Student: This site mixes acidic side chains and arginines with a small greasy patch. How does a binder satisfy both charges while covering the nonpolar part? The target is a cupin domain-containing (S)-ureidoglycine aminohydrolase from Micrococcales, and the binder is a nanobody.

Target sequence: MAHTETPAHLAAGAVTDTLALELPLEQLPAEEVRAGAPRAGATDIDAGPGLELGVWEMTEGTAVDVEADECFVVLRGSATVTIFSDGDEPDAVLELGPGSLGRLAAGMRTEWVIHEDLRKVYILPVG

Starting nanobody: EVQLVESGGGVVQPGGSLRLSCVASRISIDKLFMAWYRQTPGNQRDWLATIFDEDTTNYADSVKGRFTVSRDNAKNTVYLQMNSLRPEDTALYYCRDILYDYWGQGTLVTVSS

Tutor: Take it one side chain at a time, numbering sequentially along each chain rather than by an antibody scheme. Every structure here, and every verdict on binding, comes from computation, not measurement. Each variant is compared with the parent sequence, the best design so far.

Student: The binder's T50, in CDR2, hydrogen-bonds to the backbone of target E31. Is T50->N predicted to bind worse?

Tutor: Yes, worse. Asparagine keeps that bond and rests against E31, so the contacts don't explain the decline.

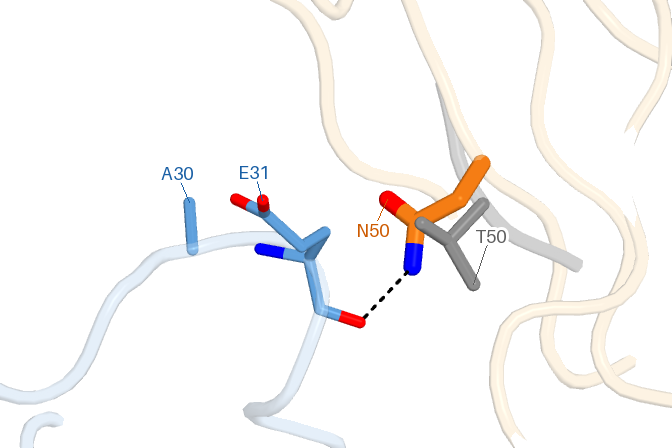
T50->N beside target A30 and E31, with the old side chain gray, the new one orange and target residues blue. In every panel, a dashed line is a polar contact in that particular model; the text follows the consensus of the predictions, so the two can differ.

Student: In CDR1, K31 hydrogen-bonds to the target's G87 backbone and, through its own backbone, to target R109. In CDR3, R96 forms a salt bridge with target E31. Would K31->R/R96->H be predicted to bind weaker or stronger?

Tutor: Weaker, most likely, by prediction. R31 adds a bond to the target's S85 backbone, but H96 makes no lasting contact. I suspect the short, mostly neutral histidine, though the replacements aren't separated.

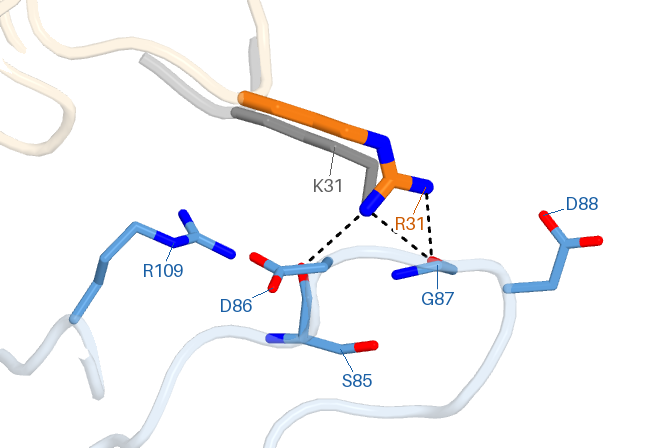
K31->R near target S85, G87 and R109.

Student: F33, in CDR1, lies against target V64 and F84, and T50 bonds to the target's E31 backbone. Is F33->W/T50->Y harmful or helpful?

Tutor: Very harmful, by prediction. No reliable binding arrangement emerges. Enlarging both side chains may overcrowd the interface.

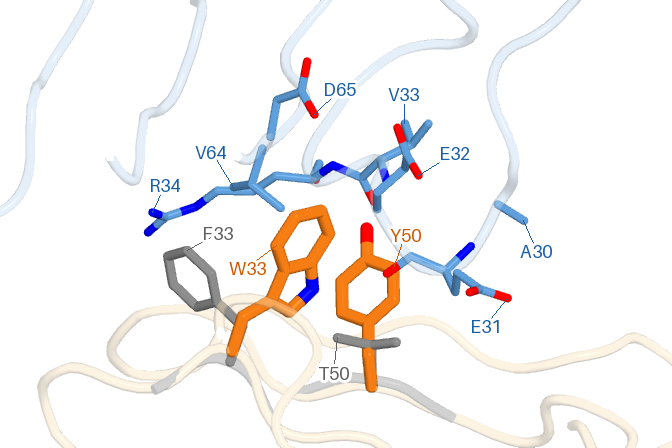
F33->W/T50->Y overlaid on the parent's pose, near target E31 and V64.

Student: In CDR3, L99 touches target V64, D65, V66 and R109, while Y100 hydrogen-bonds to target D86 and R109 and leans on the latter. Is L99->I/Y100->E modelled as a stronger or weaker binder?

Tutor: Predicted weaker. I99 reaches only V66 and R109, E100 has no steady partner, and the binder's N58 loses its bond to the target's A30 backbone. Isoleucine may fit poorly, and D86 may repel glutamate.

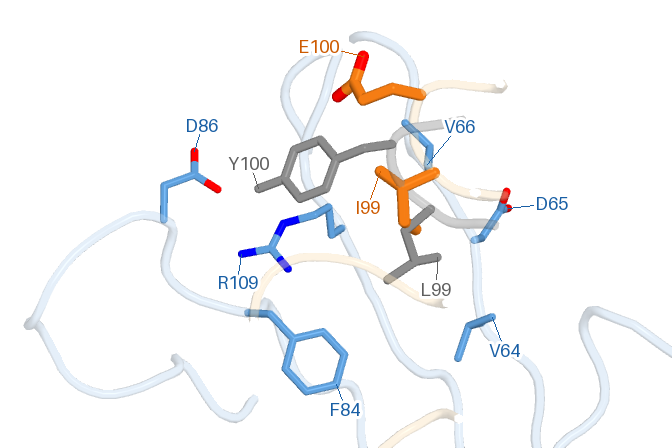
L99->I/Y100->E among target V64, V66, D86 and R109.

Student: N58, in CDR2, makes that A30 bond, and L99 covers the target's V64 to V66 strand. Is N58->Y/L99->K expected to hold on more tightly?

Tutor: Seemingly not; its predicted grip loosens greatly, and its placement is uncertain. Lysine would put a charge between valines and near target R109, though tyrosine could also be responsible.

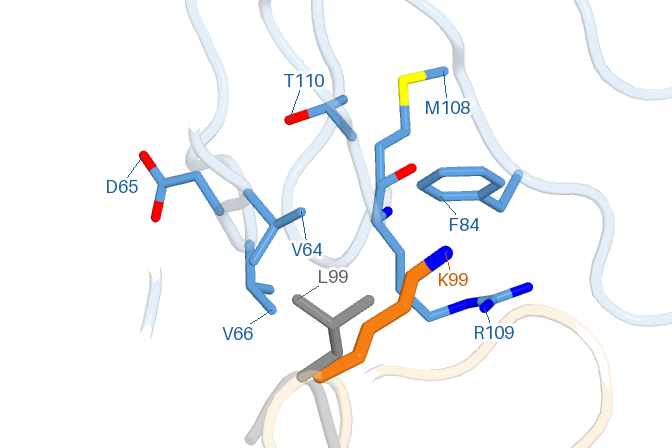
L99->K overlaid on the parent's pose, near target V64, V66 and R109.

Student: In CDR2, F52 nestles against target E32, V33, R34 and V64, and T56 touches R34. Is F52->E/T56->W expected to bind worse?

Tutor: Yes, far worse, with no dependable pose. Trading a nonpolar ring for a carboxylate near target E32 could be costly, as could tryptophan's bulk.

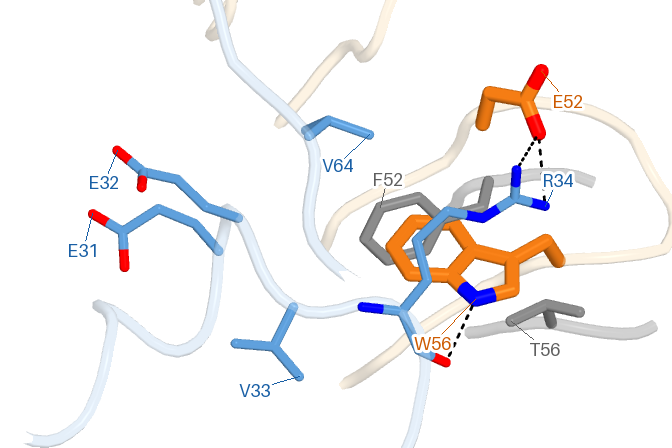
F52->E/T56->W beside target E32, V33, R34 and V64.

Student: D53, also in CDR2, forms a salt bridge with target R34. Would D53->T be expected to bind weaker or stronger?

Tutor: Probably neither; the predictions are roughly equal. Threonine hydrogen-bonds to R34 through its side chain and backbone, perhaps making up for the bridge. Binder I98 gains contact with target E31, while N58 lets go of A30.

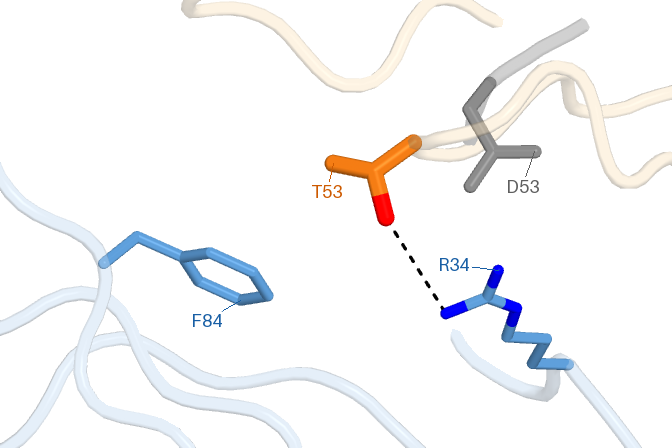
D53->T near target R34 and F84, with the old binder overlaid on the new pose.

Student: Is D53->Y, replacing the same bridging aspartate, harmful or helpful?

Tutor: Neither, the prediction suggests. Tyrosine lies against target F84 instead. Binder Y100 swaps its R109 hydrogen bond for one to the target's G107 backbone, and I98 and N58 change as before. The bridge looks dispensable, and the parent sequence stays.

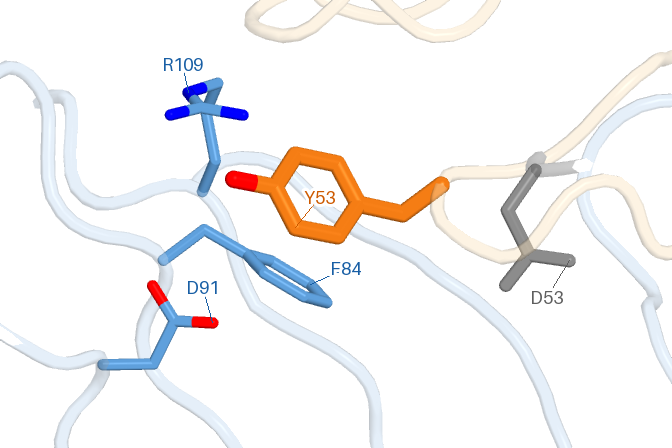
D53->Y near target F84 and D91, with the old binder overlaid on the new pose.

Student: Back to F52, between the target's E32 to R34 stretch and V64. Is F52->T alone predicted to be a stronger or weaker binder?

Tutor: Much weaker in the model, with no trustworthy pose. This isolates the position: the broad ring probably fills a space that threonine cannot.

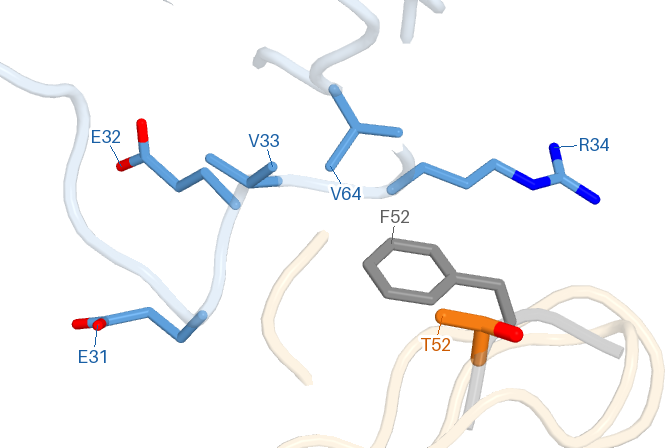
F52->T beside target E32, V33, R34 and V64.

Student: Y100 hydrogen-bonds to target D86 and R109. Is Y100->R predicted to hold on more tightly?

Tutor: Seemingly yes, as modelled. Arginine forms a salt bridge with D86 and still lies along R109. That bridge apparently outweighs the neighboring positive charge and the loss of the binder's K31 to R109 and N58 to A30 bonds. This becomes the parent sequence.

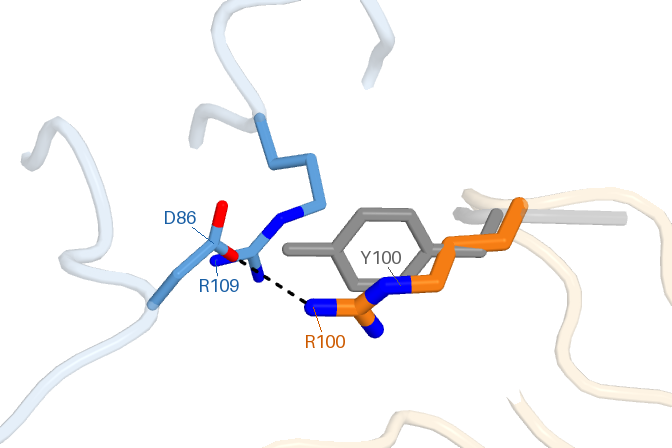
Y100->R beside target D86 and R109.

Student: F33 touches target V64 and F84, and D53 pairs with target R34. Is F33->I/D53->R predicted to bind worse?

Tutor: No, better. I33 keeps both nonpolar contacts, while R53 rests on F84 and forms a salt bridge with target D91. Binder L99 now reaches F84 too, and I98 touches target E31. A snugger fit or the new charge pair could explain it; neither is isolated. Both join R100 in the parent sequence.

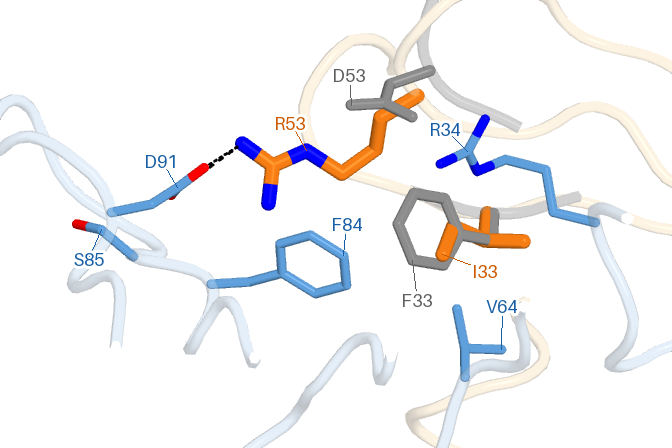
F33->I/D53->R among target R34, V64, F84 and D91.

Student: R96 still pairs with target E31. Is R96->Y computed to bind weaker or stronger?

Tutor: Weaker, the model says. Tyrosine finds no stable contact, although binder I27 gains one with target D86 and L99's backbone bonds to target R109. Together with the histidine variant, this suggests E31 wants a long, positive partner.

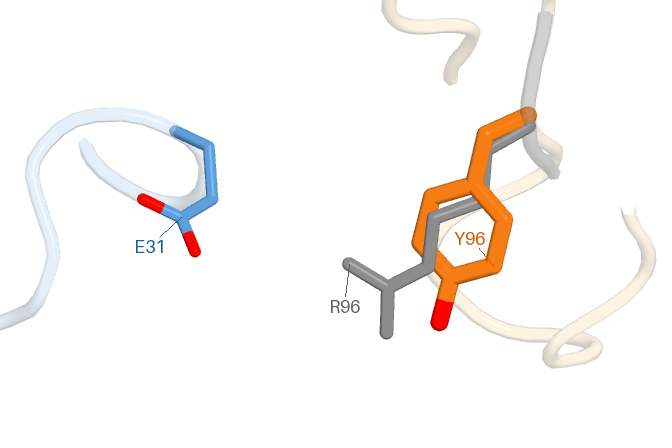
R96->Y near target E31.

Student: R53 contacts target F84 and D91, and T56 touches target R34. Is R53->T/T56->D harmful or helpful?

Tutor: Neither, by prediction. T53 hydrogen-bonds to R34, D56 forms a salt bridge with it, and the binder's framework Y37 settles against target E31. One charge pair may substitute for another. The parent sequence stays.

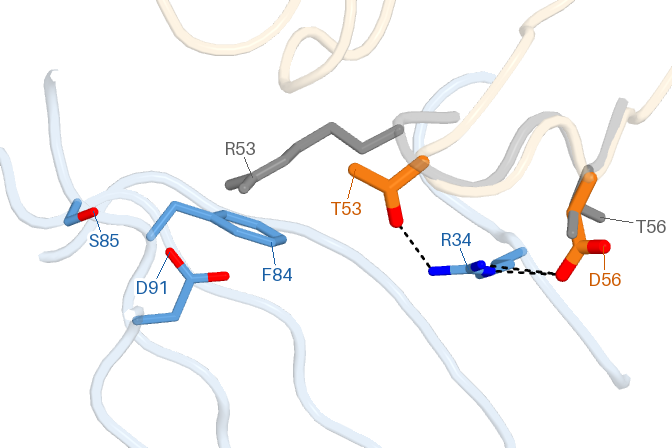
R53->T/T56->D near target R34, F84 and D91.

Student: R100 pairs with target D86 and lies along R109. Is R100->F expected to be a stronger or weaker binder?

Tutor: Computed to be weaker. Phenylalanine keeps the R109 contact and Y37 again settles against E31, but the D86 bridge is gone. That bridge seems worth more than relief from repulsion.

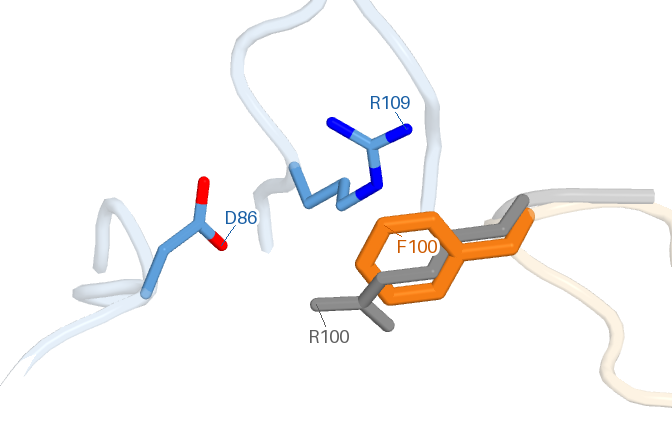
R100->F beside target D86 and R109.

Student: K31 now touches target D86 and bonds to the G87 backbone; F52 sits against target E32 to R34 and V64. Is K31->N/F52->T predicted to hold on more tightly?

Tutor: Seemingly not; the modelled grip is far looser and the pose unresolved. F52->T did that alone earlier, so we learn little about asparagine.

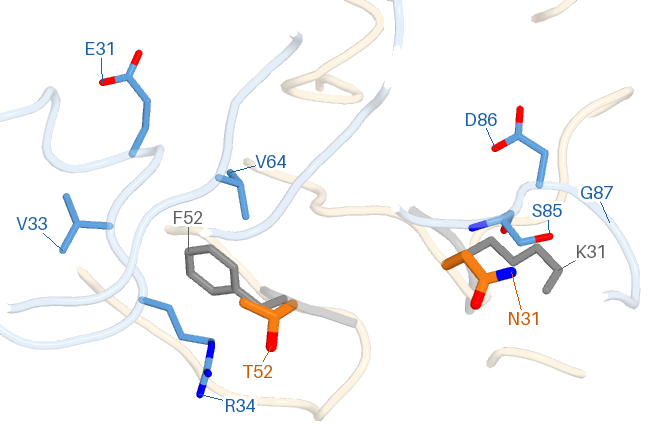
K31->N/F52->T overlaid on the parent's pose, near target R34, V64, D86 and G87.

Student: L99 spans target V64, D65, V66, F84 and R109. Is L99->T expected to bind worse?

Tutor: Yes, worse. Only the R109 contact survives. Threonine is presumably too short and polar to cover the patch.

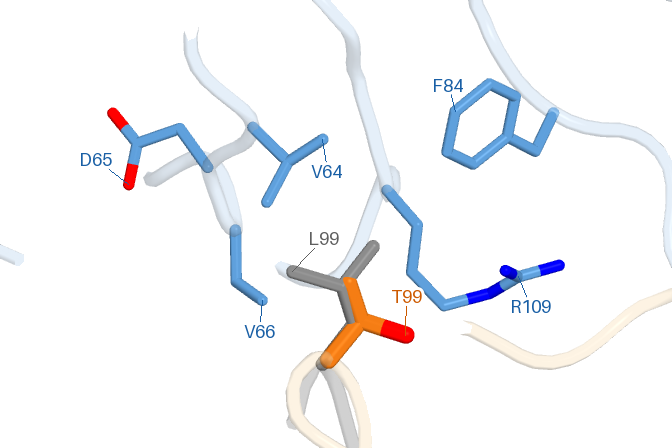
L99->T among target V64, V66, F84 and R109.

Student: I27, in CDR1, has no steady target contact, while L99 covers that patch. Would I27->L/L99->F be predicted to bind weaker or stronger?

Tutor: Weaker, most likely, as modelled. L27 stays unengaged and F99 keeps leucine's partners, but binder R100 no longer lies against target R109. The ring may crowd its neighbor, though an indirect effect of L27 remains possible.

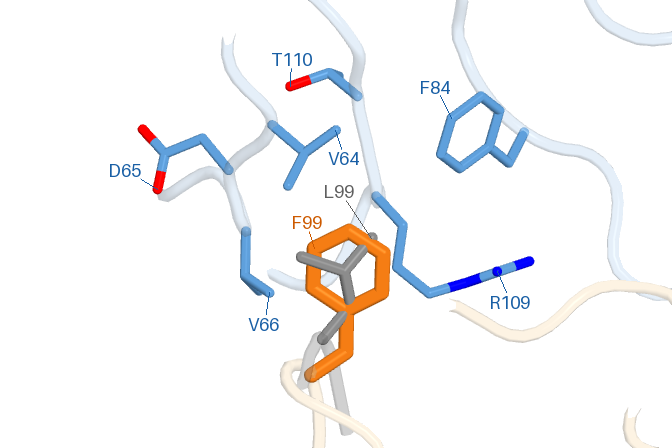
L99->F among target V64, V66, F84 and R109.

Student: F52 meets target E32 to R34 and V64, and R100 pairs with target D86. Is F52->V/R100->Y harmful or helpful?

Tutor: Strongly harmful in the prediction, with no convincing placement. Tyrosine at 100 was compatible with a defined pose originally, so I suspect mainly the small valine, although both may contribute.

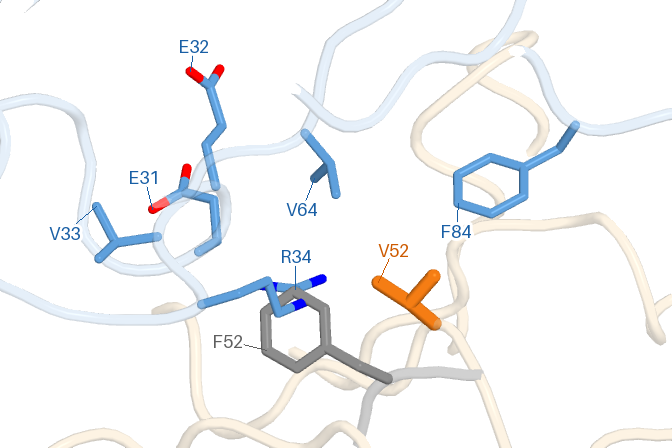
F52->V near target E32, V33, R34 and V64.

Student: R53 contacts target F84 and D91, and R100 contacts target D86 and R109. Is R53->M/R100->S modelled as a stronger or weaker binder?

Tutor: Predicted weaker. Methionine keeps only F84, and serine has no steady partner. Binder K31 regains its R109 bond, but I33 loses target F84 and I98 loses target E31. Removing both salt bridges is a plausible cause.

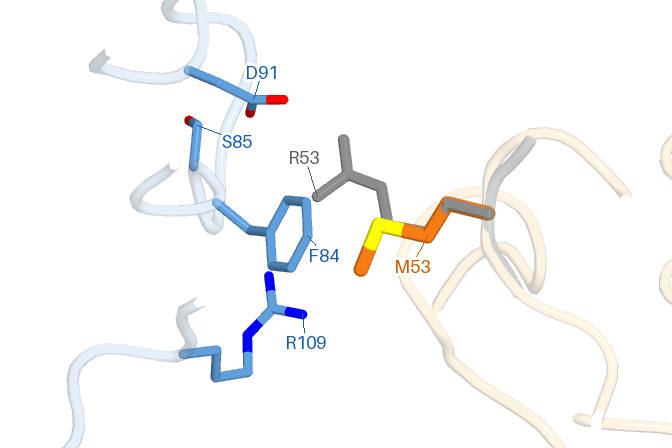
R53->M near target F84 and D91.

Student: Which design comes out best overall?

Tutor: The one carrying F33->I/D53->R/Y100->R. It is predicted to bind far better than the start, with a confidently modelled interface.

Its sequence: EVQLVESGGGVVQPGGSLRLSCVASRISIDKLIMAWYRQTPGNQRDWLATIFREDTTNYADSVKGRFTVSRDNAKNTVYLQMNSLRPEDTALYYCRDILRDYWGQGTLVTVSS

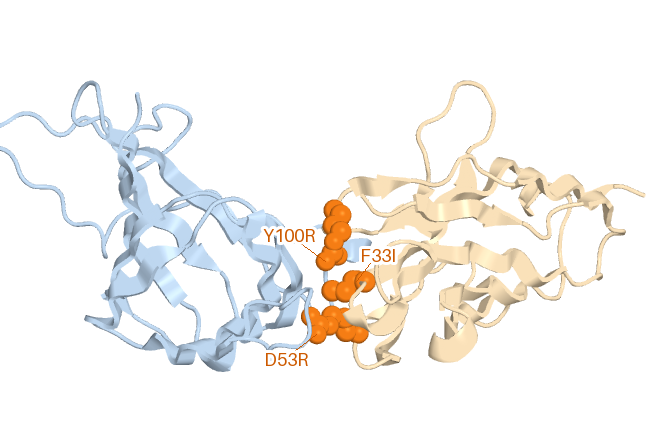
The whole final complex, with the target pale blue, the binder pale orange and side chains that differ from the start as orange spheres.

Student: So what does this target want from a binder?

Tutor: The predictions favor a well-fitted nonpolar center ringed by charge pairs. Keep the binder's F52 against the target's E32 to R34 stretch and V64, and L99 over V64, V66 and F84. Isoleucine at 33 suits that patch, at least alongside R53. Arginines at 96 and 100 are favored for target E31 and D86. Position 53 is more flexible: arginine can reach target D91, or threonine with aspartate at 56 can engage target R34. Threonine is preferred over asparagine at 50. Avoid shrinking 52, making 99 small or polar, removing the positive charge at 96 or 100, and enlarging 33 and 50 together.